A helical leucine lies at the heart of the site where this nanobody is modelled on its target, the twitching motility response regulator PilH from an unclassified Massilia.

Target sequence: MASQKILVVDDSASQRMLVAALLTQEGHQVIMACDGEEAVRLSKSELPDLIIMDIVMPGLNGFQATRAITSDEATWHIPVILLTSKDMDSDRVWALRQGATAFMNKPLNHSALLELVNTLA

Starting nanobody: EVQLVESGGGLVQPGGSLRLSCAASGFTFTSYFMAWFRQAPGKEREGVSGIDAKGDVAYYADSVKGRFTISSDNAKNTVYLQMNSLRPEDTAVYYCARPASPFILGLDVRLYAYWGKGTLVTVSS

Computed backbone of the complex, before any changes:
């Protein structure tokens, strides 16, 4: 498996750290953001290979952050996986319209996430 | 084994219509975003339209919006592309495709792992 630089974005420290630990165990370099504004800033300054973004966050939410990233000339190429606690058809539509590459439900299936990360490498 | 079989291509005059079909088998059809791509001579393969069969949500490239309609028949595991008001620049081999993962959305050709053999559409007077 190729090592990647992955930005993990979640306002929940416990959920952010869980995903970060999983990816680190697979040999990836993980950088973390606690909100959507930090995610947008770090996407530009760090240019990660992949972003894993929780949707529900205070302030700039995951949909808005994804739109900002996919609309910027410097970062539009970076794939974004959006995570949600609910599997609503409207959330899948919204994810597609913001330019997200993929959409997953929580609780995360760890092997499914790792397979998706590997596919997007 | 995943199989995607396109049909419905042919020769048509400008302004005409064709309906393409893609019969899918070997996977849970309703779990995937399904898409049509096309490749014109000397050009790279490009996304045309896609559909999320579960949510019945369609997406279109700007060049075909308003002229093409994608749909699915989940009982038949089949995706359709209704192509109206055809133009010479629509001439291409049209491919049905499935992404590598059920979590993938959109029309990024690099993320599609399973392809039909294609059906030729020629728009010429």
């Amino acid at each position: 498996m190729a090592s990647q630089k992955i930005l993990v974005v979640d306002d929940s420290a416990s959920q952010r750290m869980l995903v970060a630990a999983l990816l680190t165990q697979e040999g990836h370099q993980v950088i973390m953001a606690c909100d959507g504004e930090e995610a947008v800033r770090l996407s530009k300054s760090e240019l990660p290979d992949l972003i894993i973004m929780d949707i529900v966050m205070p302030g700039l939410n995951g949909f808005q952050a994804t739109r900002a990233i996919t609309s910027d000339e410097a970062t539009w190429h970076i794939p974004v996986i959006l995570l949600t606690s609910k599997d609503m058809d409207s959330d899948r539509v919204w994810a597609l319209r913001q330019g997200a590459t993929a959409f997953m439900n929580k609780p995360l299936n760890h092997s499914a996430l790792l397979e998706l990360v590997n596919t997007l490498a | 084994e995943v199989q995607l079989v396109e049909s419905g291509g042919g020769l048509v005059q400008p302004g005409g219509s064709l309906r393409l079909s893609c019969a899918a088998s070997g996977f849970t059809f309703t779990s995937y975003f399904m898409a049509w791509f096309r490749q014109a001579p000397g050009k790279e393969r490009e996304g045309v339209s896609g559909i999320d069969a579960k949510g019945d949500v369609a997406y279109y490239a700007d060049s075909v919006k308003g002229r093409f309609t994608i749909s699915s028949d989940n009982a038949k595991n089949t995706v359709y592309l209704q192509m109206n008001s055809l133009r010479p620049e629509d001439t291409a081999v049209y491919y049905c495709a499935r992404p590598a993962s059920p979590f993938i959305l959109g029309l990024d050709v690099r993320l599609y792992a399973y392809w039909g053999k294609g059906t030729l559409v020629t728009v010429s007077s």

That leucine is target Leu96, initially met by binder Phe33, Tyr59 and Leu105. Numbering runs sequentially along each chain, not by an antibody scheme. All structures and effects of swaps here are computed predictions, not measurements. Each step starts from the working design, the best so far.

## Step 1: Tyr59→Arg

What happens when binder Tyr59, resting on target Leu96 from CDR2, becomes arginine? The swap is predicted to improve binding and is kept. Arginine still meets Leu96 and adds hydrogen bonds to the backbone of target Gly99 and Ala100, the likely source of the gain.

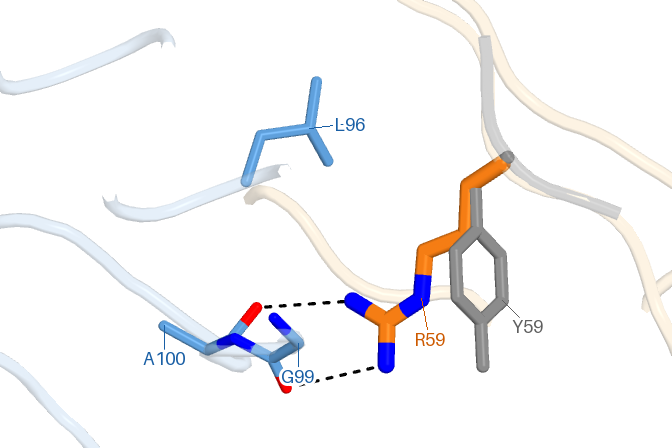
Tyr59→Arg by target Leu96, Gly99 and Ala100, with the old binder overlaid on the new pose (old side chain gray, new orange, target blue). Dashes in these pictures mark polar contacts in a single prediction; a bond that most other predictions lack is treated as absent in the text.

## Step 2: Asp108→Pro

Binder Asp108 in CDR3 only grazes target Leu120, so does proline here matter? The design ranks far worse. Proline makes no lasting target contact, and its rigid ring may distort the loop.

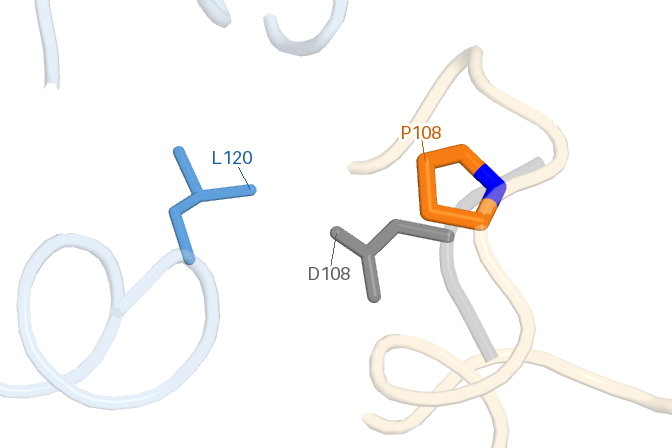
Asp108→Pro near target Leu120.

## Step 3: Ile104→Thr/Leu111→Phe

Binder Ile104 brushes target Arg92, Thr101, Ala102 and Leu116, while Leu111 leans on Thr119 and Leu120. What comes of shrinking the first and enlarging the second? Binding is predicted to weaken greatly. Phenylalanine also reaches target Pro79, Thr101 and Leu116, but binder Arg110 loses its hydrogen bonds to the backbone of Leu120 and Ala121. Crowding is plausible, though threonine may share the blame.

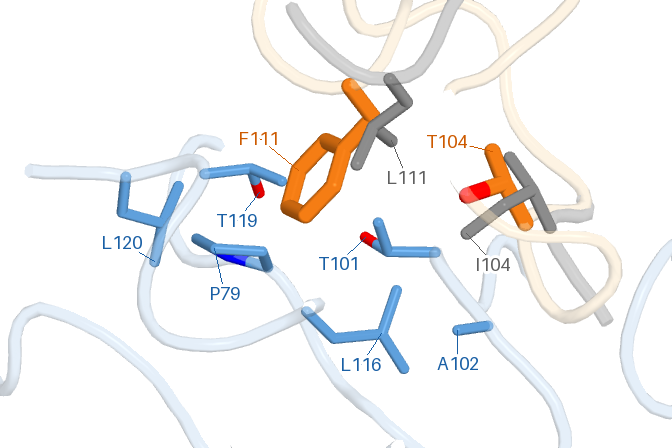
Ile104→Thr/Leu111→Phe amid target Pro79, Thr101, Leu116 and Leu120.

## Step 4: Lys54→Phe/Gly106→Leu

Binder Lys54 forms a salt bridge with target Asp89, and Gly106 pairs backbone to backbone with Thr101. How do hydrophobic replacements fare? They underperform badly in silico, leaving no reliable pose. Losing the charge pair or burdening the glycine position could each be responsible.

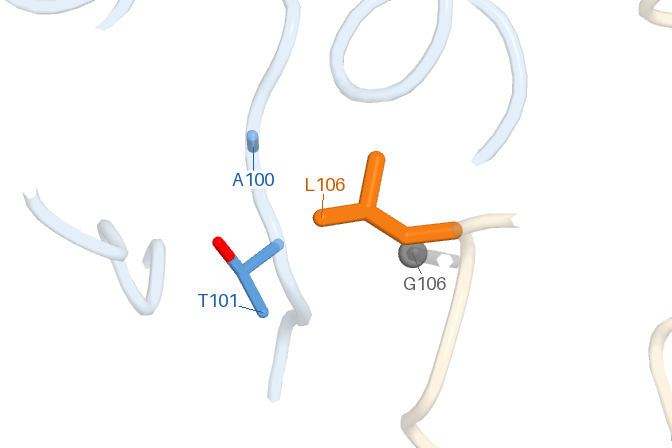
Gly106→Leu with target Ala100 and Thr101.

## Step 5: Phe103→Tyr/Arg110→Ser

Binder Phe103 pairs its backbone with target Phe103 and covers Met104, Ala112 and Leu116, while Arg110 holds the target's C-terminal backbone. What do tyrosine and serine do here? Together they are predicted to impair binding severely. Tyrosine preserves the ring's contacts, but serine merely skims target Thr119, making the lost arginine the likelier cause.

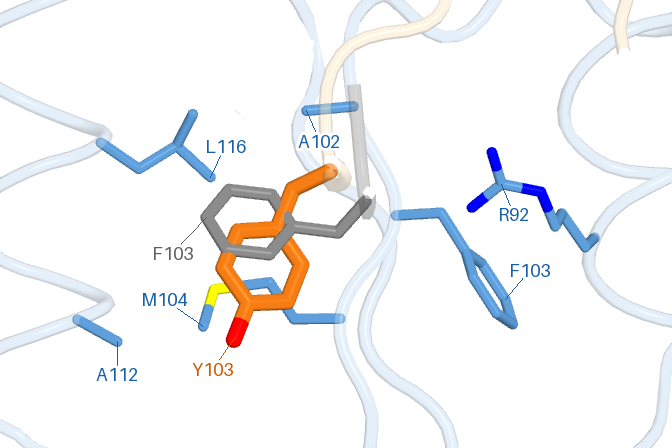
Phe103→Tyr by target Phe103, Met104, Ala112 and Leu116.

## Step 6: Ser31→Lys

Does lysine make a difference at binder Ser31, a CDR1 residue just within reach of target Arg92? The ranking hardly moves, so serine stays. Lysine bonds to Arg92 through its backbone, which requires no particular side chain.

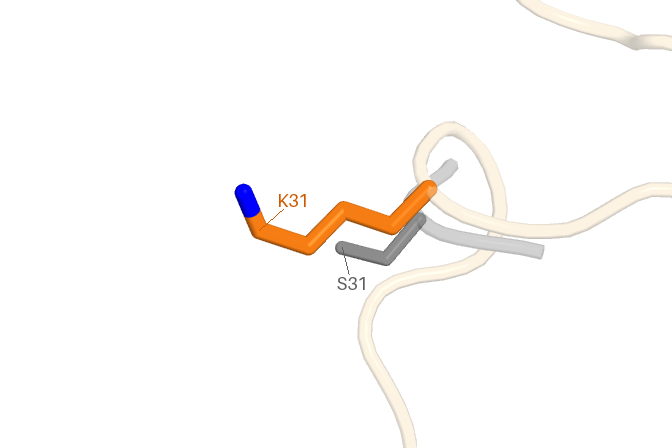
Ser31→Lys, with no target residue near enough to draw.

## Step 7: Phe33→Leu/Arg59→Tyr

Binder Phe33 and Arg59 both touch target Leu96, and the arginine also bonds to Gly99 and Ala100. What if Phe33 becomes leucine while tyrosine returns at 59? The result ranks far worse. Leu33 has no stable hold on the target, and Tyr59 gives up the hydrogen bonds. Both losses probably contribute.

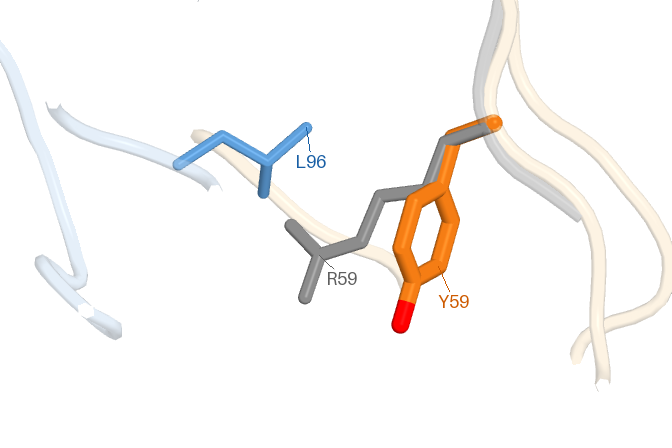
Arg59→Tyr beside target Leu96, with the old binder overlaid on the new pose.

## Step 8: Gly55→Tyr/Pro102→Trp

Binder Gly55 scarcely meets target Val93, and Pro102 bonds through its backbone to Arg92. How does the interface take two aromatics? The pair outperforms the working design in silico and is carried forward. Tyrosine lies against target Asp89 and Val93, hydrogen bonding to the former, while tryptophan keeps the Arg92 bond and reaches target Phe103. Added packing from either may explain the gain.

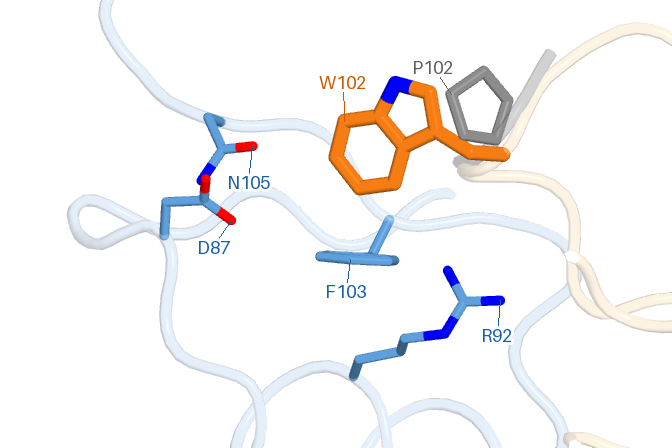
Pro102→Trp among target Asp87, Arg92, Phe103 and Asn105.

## Step 9: Phe103→Glu/Leu105→Lys

Binder Phe103 now rests on target Met104, and Leu105 nestles among Arg92, Ala95, Leu96, Ala102 and Phe103. What if both become charged? Binding is predicted to weaken sharply, and no trustworthy pose emerges. Burying charges against this largely nonpolar surface is probably too costly.

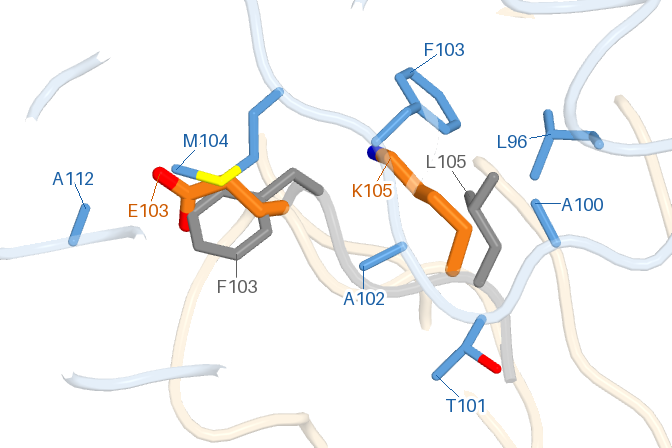
Phe103→Glu/Leu105→Lys with target Leu96, Ala102, Phe103 and Met104.

## Step 10: Asp52→Leu/Leu111→Tyr

Binder Asp52 makes a salt bridge with target Arg92, and Leu111 contacts Leu120. Where do leucine and tyrosine leave the design? It ranks worse. Leu52 trades the bridge for packing on Arg92 and Leu96. Tyr111 spreads over target Thr101, Thr119 and Leu120, while binder Arg110 lets go of Leu120. The lost polar bonds may outweigh the extra packing.

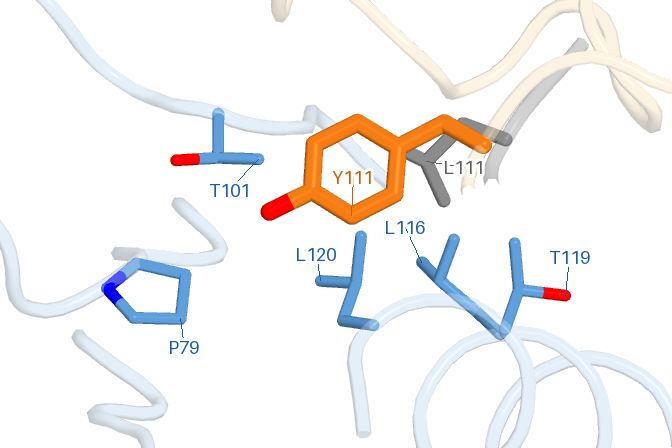
Leu111→Tyr near target Thr101, Thr119 and Leu120.

## Step 11: Leu105→Met

How does methionine compare with binder Leu105, lodged between the target's Leu96 helix and Phe103 strand? It ranks about level, and leucine remains for now. Methionine fills much the same space and keeps the backbone bond to target Thr101, as befits a similar hydrophobe. Elsewhere, binder Lys54 loses its salt bridge.

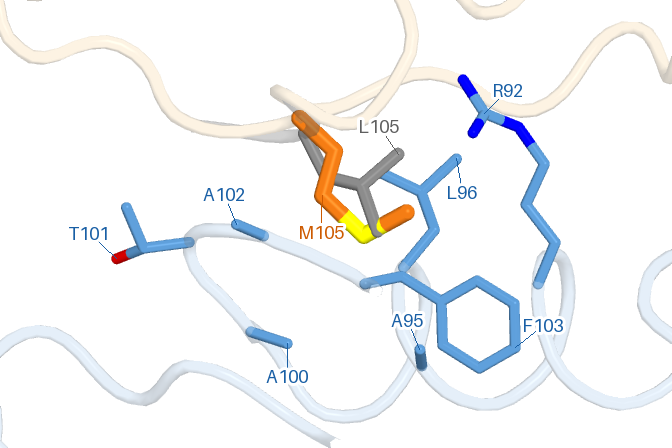
Leu105→Met among target Arg92, Ala95, Leu96, Thr101 and Phe103.

## Step 12: Phe103→Tyr

What does tyrosine alone do in place of binder Phe103, which touches target Phe103 and Met104? Predicted binding is essentially unchanged, and the swap is dropped. Tyrosine retains the backbone pairing and lies against target Phe103, Met104 and Leu116. This further implicates Arg110→Ser in step 5, although the working design has since changed.

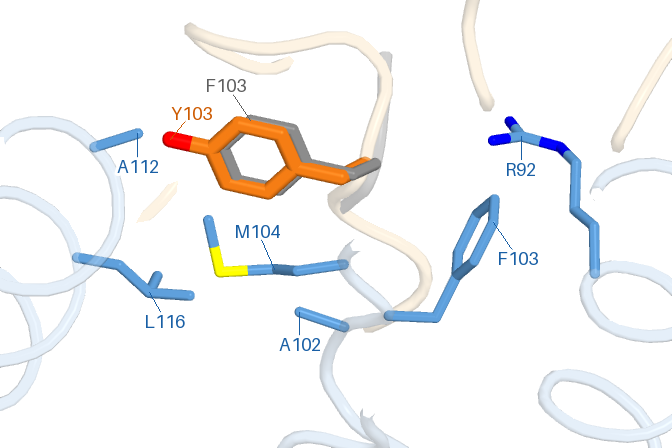
Phe103→Tyr beside target Phe103, Met104 and Leu116.

## Step 13: Tyr55→Val/Leu105→Met

Binder Tyr55 bonds to target Asp89 and touches Val93, while Leu105 sits between helix and strand. What follows when valine and methionine replace them? The pair is predicted to strengthen binding and joins the working design. Valine keeps both neighbours without the hydrogen bond, and methionine adds target Ala100. Since methionine alone was neutral, valine or the combination seems responsible, though the contacts do not clearly show why.

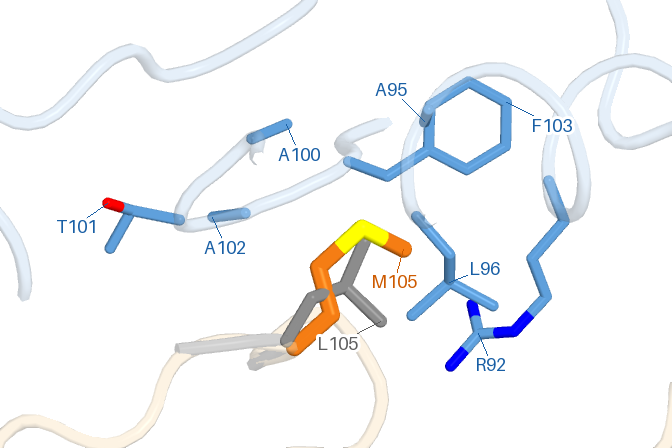
Leu105→Met amid target Arg92, Leu96, Ala100 and Phe103.

## Step 14: Phe103→Asn/Arg110→Met

Binder Phe103 covers target Met104, Ala112 and Leu116, and Arg110 bonds to Leu120 and Ala121. What if the first turns polar and the second nonpolar? The design underperforms heavily in silico. Asparagine keeps the backbone pairing but leaves the hydrophobic patch, while methionine touches target Thr119 without replacing arginine's bonds. Either loss could account for the drop.

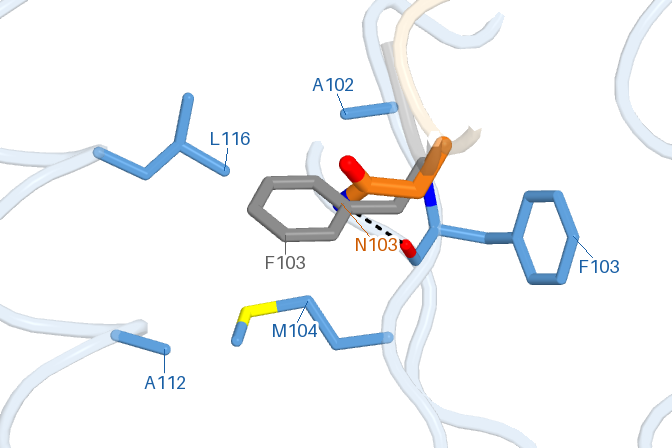
Phe103→Asn by target Phe103, Met104, Ala112 and Leu116.

## Step 15: Leu111→Ile

Does it matter if binder Leu111, set against target Leu120, becomes its isomer? The swap is predicted to impair binding. Isoleucine still meets Leu120, but binder Arg110 loses its bond to target Ala121. Every variant at 111 comes with some loss of Arg110's bonds, suggesting that leucine's shape helps position its neighbour.

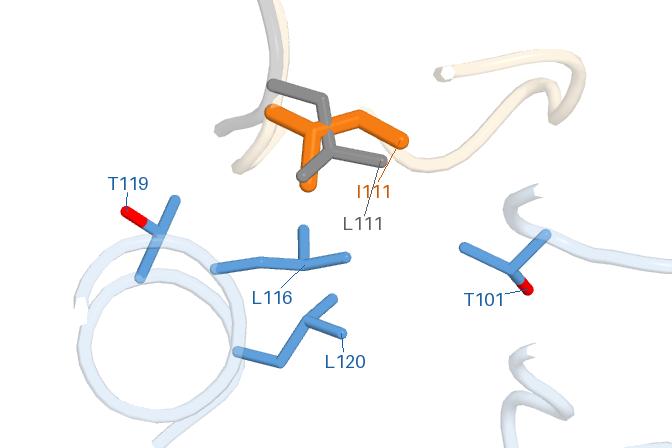
Leu111→Ile near target Thr101, Leu116, Thr119 and Leu120.

The best design overall comes from step 13 and ranks far better than the start. It carries Gly55→Val/Tyr59→Arg/Pro102→Trp/Leu105→Met, and its interface is predicted with confidence.

Final nanobody: EVQLVESGGGLVQPGGSLRLSCAASGFTFTSYFMAWFRQAPGKEREGVSGIDAKVDVARYADSVKGRFTISSDNAKNTVYLQMNSLRPEDTAVYYCARPASWFIMGLDVRLYAYWGKGTLVTVSS

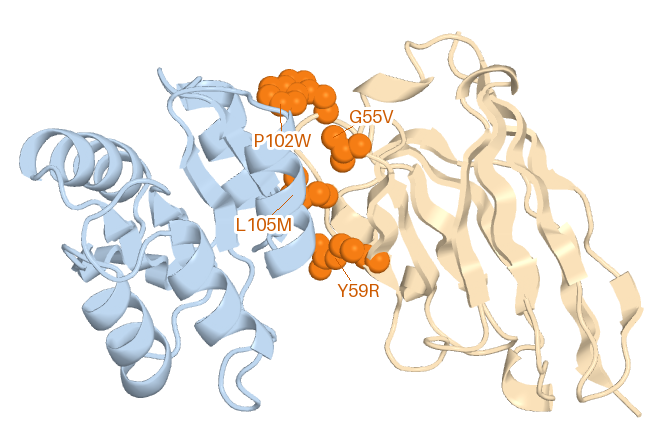
The final complex, with the target pale blue, the binder pale orange and the changed side chains as orange spheres.

Against PilH, the predictions favor a CDR3 whose backbone pairs with target Thr101 and Phe103. Along it they favor an aromatic at binder 103 over target Met104, leucine or methionine at 105 beside Leu96, and Arg110 holding the target's C-terminal backbone, with leucine at 111. Binder Arg59 supplies another hold on target backbone, near Ala100.

With less certainty, since these swaps came in pairs, they favor binder Phe33 on target Leu96, valine at 55 on Val93, tryptophan at 102, and salt bridges from binder Asp52 and Lys54 to target Arg92 and Asp89. They argue against proline at binder 108 and isoleucine at 111, and probably against charges at 103 and 105, aromatics at 111 and bulk at Gly106.